Q: What chemical problem does this site on an EAL domain-containing protein from Alphaproteobacteria pose?

A: It mixes greasy side chains with exposed backbone and charges of both signs, so a binder must cover nonpolar surface while satisfying the polar groups around it. The structures are models, and every effect on binding described here is computed rather than measured.

Q: The target sequence is: MHQFTDHQRAAQTPVQPRNRLLPVMHLESGDAVLLFAEAEKRFEERAVFGRVALAAERSEVTSPAEWMAERVEDVAHDAHFRTTERPVILSMPMSALIHADTAIACDAAVSRTRLCPQEICLEVDDAALATPSNQNAMEGIEALRRCGFRVSLNASRSWQAPLCYSLRVLLDSMRVDARKIEGDEELLDQIDAAACSGMLVIAENAYWRDTDFLNEVGVEYGFRMKTDA

The starting design, an 83-residue minibinder, is: RRRRRRDSRRVDFDELERYLQRLGERLAGNPKKLERFADRLDEDEVEALRDIREEYLDNPDALSPEQMQILKLLEIILEFRER

Backbone model:
């Protein structure tokens, strides 16, 4: 083997993935059809703690827009080389959602990758939309949509925001906790509203044995699927 | 007295077209879901869909293939509402 230059050596060094790319399963077929991208636990702790610690140590602060754009770029790059399933969903914290520069920064970041904005879905918490001052959150969603990003709703921790018409028009999918579905008639109605509006409804923590029930209530996708112990 | 409705967020025309394309892609071949979608619309939402249909019918020869698919979907949805 010939000696490599620094560029060649870096190009041949295995890049450890910084993301877990978790499949979202189509329940009827059993196929993985899109992905959630989560930072590995150690990377998450390093990304949040390390940037705060490095910023404090060096008197640097990463804005929420810059942080989110870097996250998008990293995920888009990783997904390009590892998977063909699309879109890839990743979480957007409230601070990034309401920051005026986030959509433009994310668009510029994804343009440096082989993916396009329509291949990235940014998931926001329903709590961001349930507050009386949700105007900034809605403006953030609209800005992301103008750039071509998909936007989805995380309702797995709580269901707090009603799906009004403008949200049903803008949102691509909704994530719910399978463990909360059967006992909550309001959640069942919202699942039906979302499914009938062309949103994908993705149940987290679903059991494969419950697929028929989930399909019946409008949940056709599963995430973090479980088997009987 | 002329009173405007309280400002709710208006959905622009391009977003409505993308929405209807998604709806057609995901609910194609499922008339029960389309009927439930139609049943869940309030009157403002129905009027928004009527406005798109009227705009398309004003110049049907200019419609793209995607817009023709949207028009077919709108006719189905609005038929459920108008009987």
């Amino acid at each position: 083997m010939h000696q490599f230059t620094d560029h060649q050596r870096a190009a041949q060094t295995p890049v450890q993935p910084r993301n877990r790319l978790l499949p979202v399963m189509h329940l009827e077929s059993g196929d993985a059809v899109l992905l959630f991208a989560e930072a590995e636990k150690r990377f998450e702790e390093r990304a949040v703690f390390g940037r705060v610690a490095l910023a404090a140590e060096r008197s640097e602060v990463t804005s929420p827009a810059e942080w989110m754009a870097e996250r998008v770029e990293d995920v888009a790059h990783d997904a390009h080389f590892r998977t063909t399933e699309r879109p890839v969903i990743l979480s957007m914290p409230m601070s990034a959602l309401i920051h005026a520069d986030t959509a433009i920064a994310c668009d510029a970041a994804v343009s440096r990758t082989r993916l396009c904005p329509q291949e990235i879905c940014l998931e926001v918490d329903d709590a961001a939309l349930a507050t009386p001052s949700n105007q900034n959150a809605m403006e953030g969603i609209e800005a992301l949509r103008r750039c071509g990003f998909r936007v989805s709703l995380n309702a797995s921790r709580s269901w707090q925001a009603p799906l009004c018409y403008s949200l049903r028009v803008l949102l691509d999918s909704m994530r719910v906790d399978a463990r909360k579905i059967e006992g909550d008639e309001e959640l069942l109605d919202q699942i039906d509203a979302a499914a009938c509006s062309g949103m994908l409804v993705i149940a987290e923590n679903a059991y494969w044995r419950d697929t028929d029930f989930l399909n019946e209530v409008g949940v056709e996708y599963g995430f973090r699927m479980k088997t009987d112990a | 007295r002329r009173r405007r409705r309280r400002d709710s967020r208006r959905v622009d025309f391009d977003e409505l077209e993308r929405y209807l394309q998604r709806l057609g892609e995901r609910l194609a071949g499922n008339p029960k879901k389309l009927e439930r979608f139609a049943d869940r619309l309030d009157e403002d939402e129905v009027e928004a869909l009527r406005d798109i249909r009227e705009e398309y019918l004003d110049n049907p020869d200019a419609l793209s293939p995607e817009q023709m698919q949207i028009l077919k979907l709108l006719e189905i949805i609005l038929e459920f509402r108008e009987r």

How do they meet?

A: The binder's first helix lies against target V169, L170 and S197, and its second covers target C196 beside D189, D192 and E220. Substitutions always refer to the binder, and each mutant is compared with the incumbent, the best design so far.

Q: What does E15A+R40Y do?

A: It gives a predicted loss. E15, in the first helix, pairs with target R145 and touches L170, whereas alanine holds neither. In the second helix, Y40 trades salt bridges with target D189 and D192 for a hydrogen bond to D192 and packing against A193 and C196. Either change could be responsible.

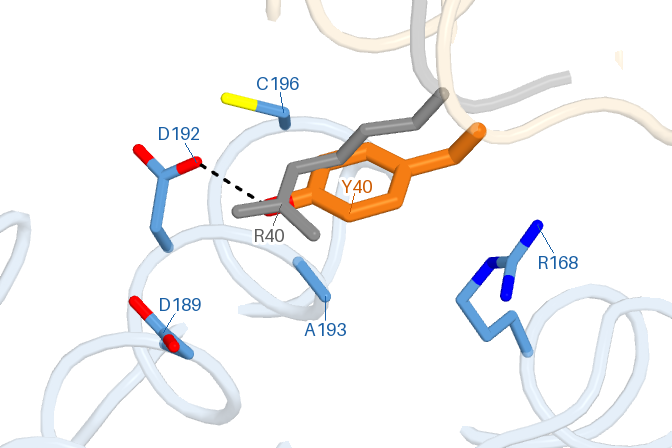
R40Y near target D189, D192, A193 and C196, with the old side chain gray, the new one orange and target residues blue. Throughout, dashed lines are the polar contacts of just the one model drawn; some don't hold up in repeat predictions, and the text doesn't count them.

Q: And Y19Q+R26L?

A: The predicted loss is large, and no reliable bound arrangement emerges. In the incumbent's first helix, Y19 rests on target V169, while R26 pairs with target D172 and hydrogen-bonds to the backbone of D172 and G198. Leucine cannot supply those polar interactions, though glutamine's poorer fit to a greasy surface may also matter.

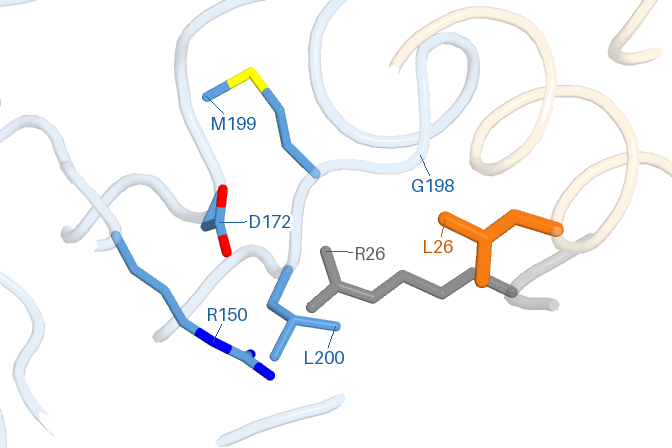
R26L beside target R150, D172, G198 and L200.

Q: How does R9Q+R40Y fare?

A: Predicted binding is about level. Loop residue R9 only grazes target S166, and glutamine makes no lasting contact. Y40 again hydrogen-bonds to target D192 and lies against A193 and C196, which may offset the missing salt bridges. That points to E15A as the likelier cause of the earlier loss.

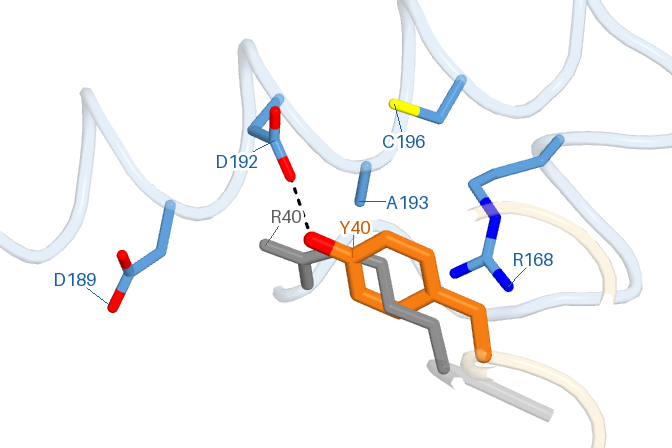
R40Y among target D189, D192, A193 and C196.

Q: What about R9Q+R36I?

A: A large predicted loss follows. I36, in the second helix, still touches target C196 but cannot replace arginine's salt bridge with D192. Binder R40 also loses hold of target D189 and A193. Since the previous mutant tolerates R9Q, suspicion falls on R36I.

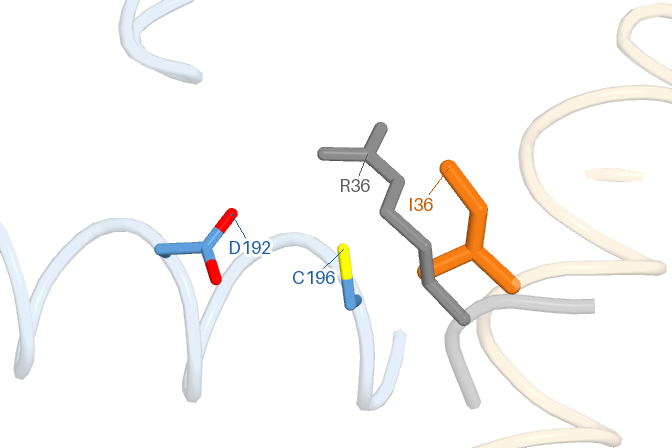
R36I next to target D192 and C196.

Q: What happens with K33R+E45A?

A: This is a predicted gain, and the mutant becomes the incumbent. In the second helix, R33 keeps lysine's salt bridge with target E220 and adds packing against A195 and C196, plausibly through its longer reach. A45, in the third helix, gives up a salt bridge with target R168 but still touches Y165. The two contributions cannot be separated here.

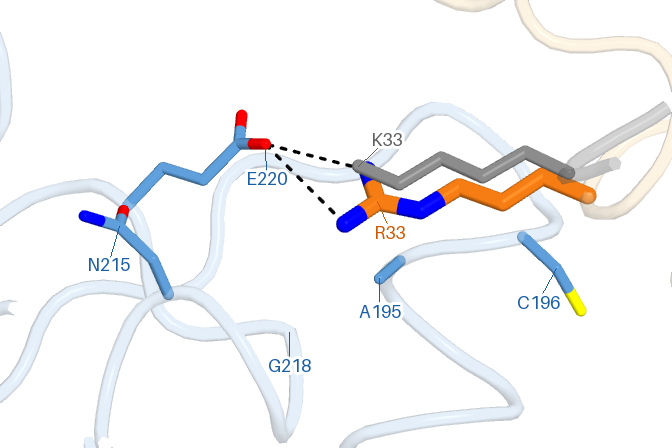
K33R near target A195, C196 and E220.

Q: And S8K+F37V?

A: The result is a predicted loss. Loop position 8 has no stable contact either way. F37, in the second helix, spans target C196 and S197, while the smaller valine reaches only C196, and binder R33 loses its pairing with target E220. Reduced coverage is the likelier explanation.

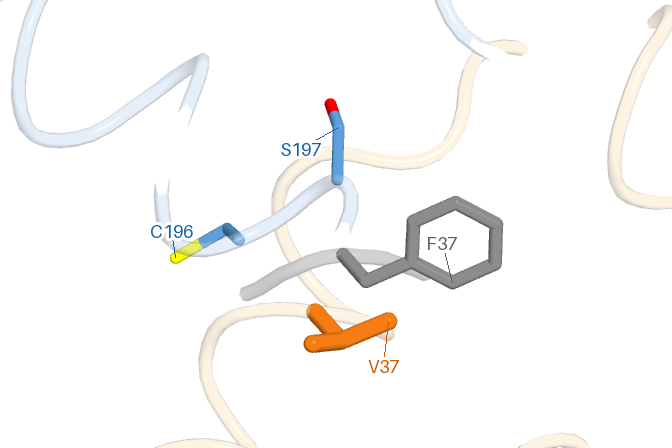
F37V against target C196 and S197.

Q: What comes of R4S+A45D?

A: Predicted binding holds steady, so the incumbent stays. Position 4, in the N-terminal loop, remains unengaged, and D45 touches target Y165 just as alanine does, with no new salt bridge.

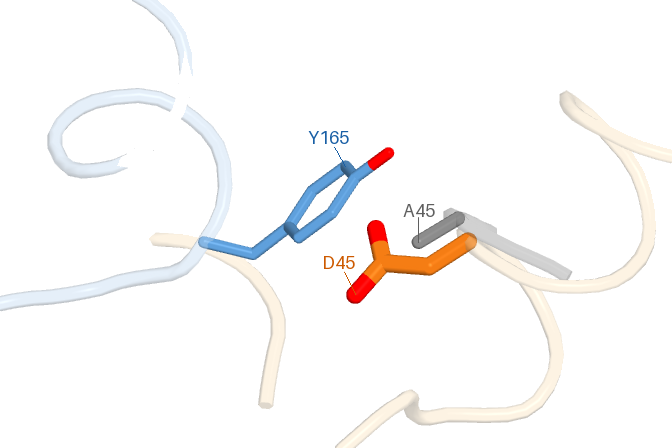
A45D beside target Y165.

Q: How about R4H+R36Y?

A: It brings a large predicted loss, with no trustworthy model of the complex. R4 has no contact to lose and tolerates serine, whereas R36 pairs with target D192 and leans on C196. Isoleucine and tyrosine both remove that positive charge, which suggests it matters.

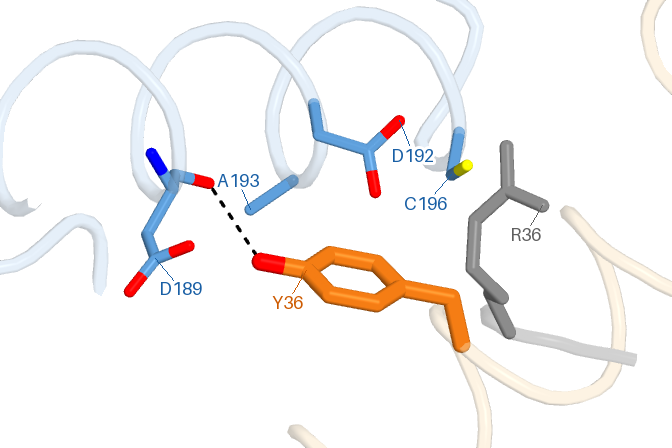
R36Y near target D189, D192, A193 and C196.

Q: And R5Q+R6Y?

A: There is essentially no predicted change, and neither substitution is kept. Both positions lie in the N-terminal loop and form no persistent target contact before or after.

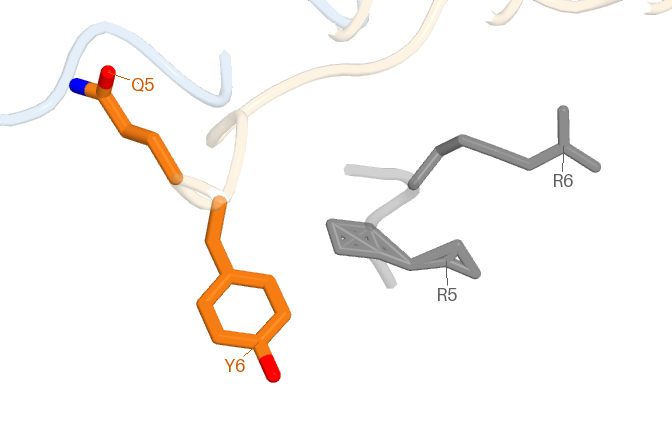
R5Q+R6Y, with the old binder laid onto the new pose and no target residue close enough to draw.

Q: What does Y19M+N30H do?

A: A predicted gain makes it the new incumbent. M19 keeps tyrosine's contact with target V169 but drops its packing and backbone hydrogen bond at S197. Binder R22 now bonds to the backbone of target S197 and G198, and binder L16 reaches V169. Flexible methionine may leave its neighbors room to settle. H30, in a loop, has no consistent contact here, like the asparagine before it, but a contribution cannot be excluded.

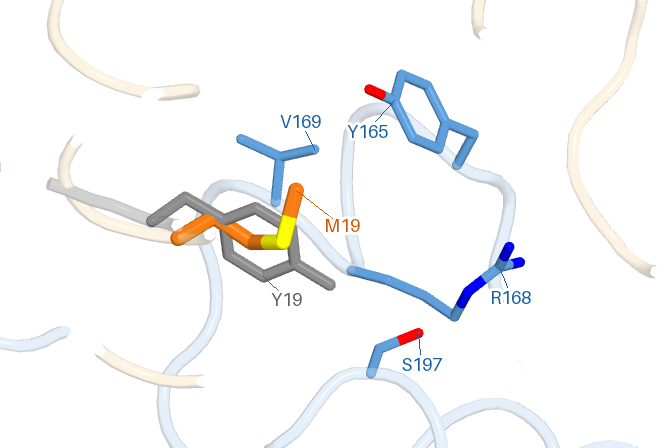
Y19M near target Y165, R168, V169 and S197.

Q: What about R22D+R26F?

A: The predicted loss is large, leaving no dependable placement of the binder. In the incumbent's first helix, R22 hydrogen-bonds to the backbone of target R168, L171, S197 and G198, while R26 engages D172 and G198. Arginine is well suited to donating hydrogen bonds to backbone carbonyls, which neither aspartate nor phenylalanine side chains can do.

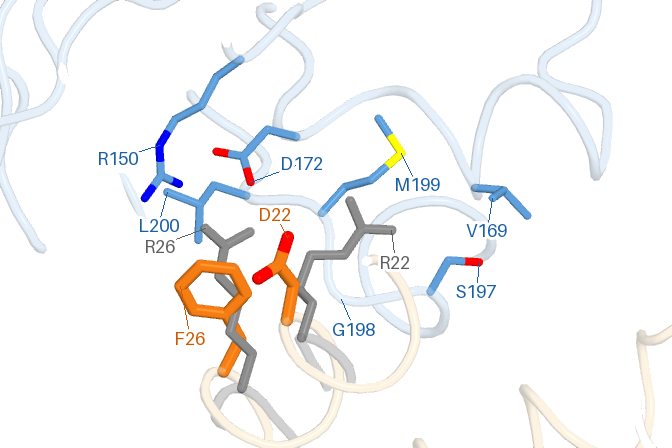
R22D+R26F laid onto the earlier design's pose, near target V169, D172, S197 and G198.

Q: And V11P+R40Y?

A: The prediction is roughly unchanged, and the incumbent stands. Loop residue P11 settles against target Y165, S166 and V169, where valine has no firm contact in this incumbent. Y40 again exchanges salt bridges for a hydrogen bond to target D192 and added packing on C196. Extra contacts need not add up to an advantage.

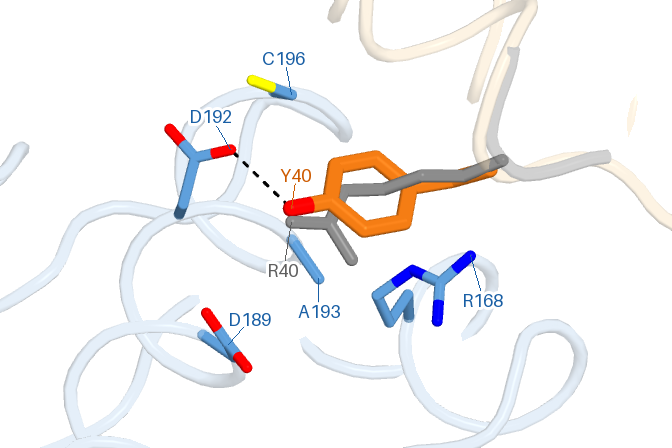
R40Y alongside target D189, D192, A193 and C196.

Q: How does R22Y+R26M fare?

A: It shows a large predicted loss, and the binder cannot be placed with confidence. Tyrosine's hydroxyl is unlikely to reproduce R22's network with the target backbone, and methionine cannot form R26's salt bridge with target D172. Size alone appears insufficient, although neither arginine is tested by itself.

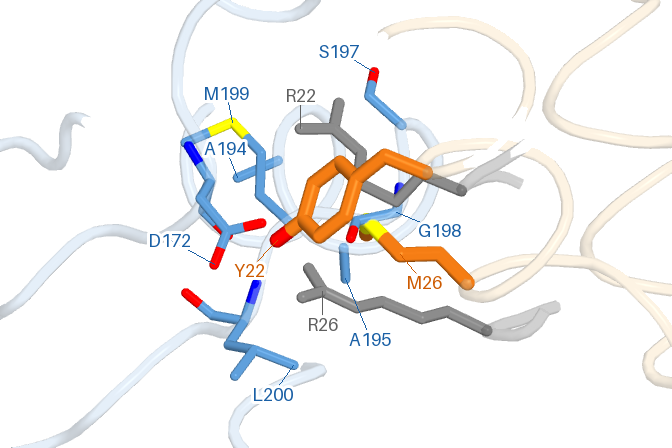
R22Y+R26M laid onto the earlier design's pose, near target D172, S197, G198 and L200.

Q: What happens with E15D+A45E?

A: It yields a predicted gain and takes over as incumbent. The shorter D15 retains the salt bridge with target R145 and the contact with L170. E45 restores the starting residue, touching target Y165 without regaining the R168 salt bridge. Binder L27 picks up target C196, but these small shifts do not clearly explain the gain.

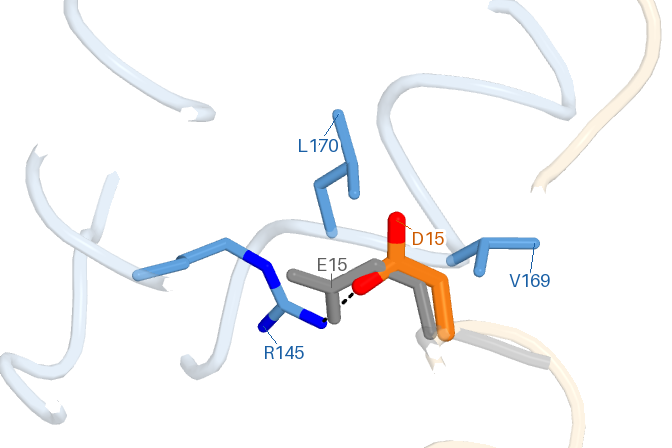
E15D beside target R145, V169 and L170.

Q: And R33K+R40Y?

A: That is a predicted loss. K33 still pairs with target E220 and touches C196, but no longer reaches A195, and binder H30 loses a hydrogen bond it makes to E220 in this incumbent. Y40 again replaces salt bridges with a hydrogen bond to target D192. Because R40Y appears in mutants that hold level, the result suggests arginine is preferable at 33.

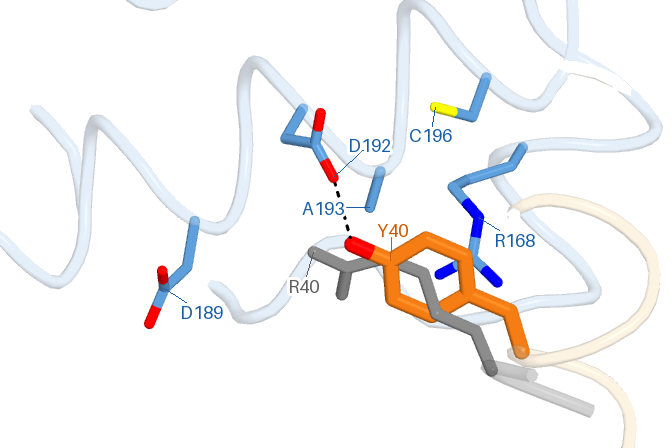
R40Y facing target D189, D192, A193 and C196.

Q: Which design is best overall?

A: The one carrying E15D+Y19M+N30H+K33R, with E45 back as it began, a large predicted gain over the start. Its sequence is: RRRRRRDSRRVDFDDLERMLQRLGERLAGHPKRLERFADRLDEDEVEALRDIREEYLDNPDALSPEQMQILKLLEIILEFRER

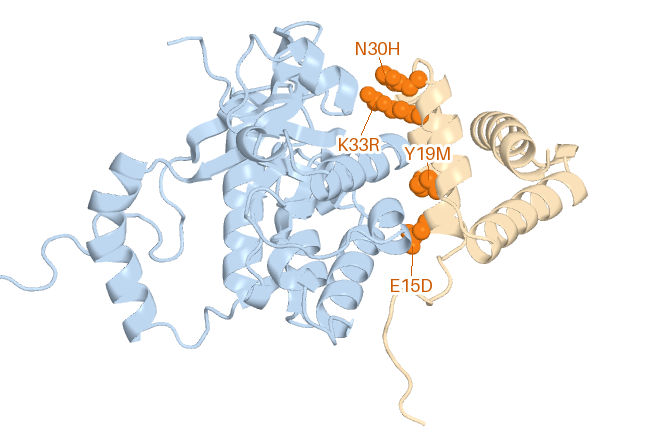
The final complex, with the target pale blue, the binder pale orange and side chains that differ from the start as orange spheres.

Q: What does this target want from a binder?

A: The predictions favor arginines at binder positions 22 and 26 to engage the target's exposed backbone and D172, at 36 to pair with target D192, and at 33 to reach target E220 while covering A195 and C196. They also favor an acid at 15 facing target R145, a flexible nonpolar residue at 19 on target V169, and a large ring at 37 over target C196 and S197. These preferences are inferred from paired substitutions.

Position 40 can accept tyrosine without evident benefit, while 45 and the N-terminal positions tested appear permissive. The main thing to avoid is replacing the arginines at 22, 26 and 36 with greasy, aromatic or acidic side chains, since every mutant that does so carries a large predicted loss.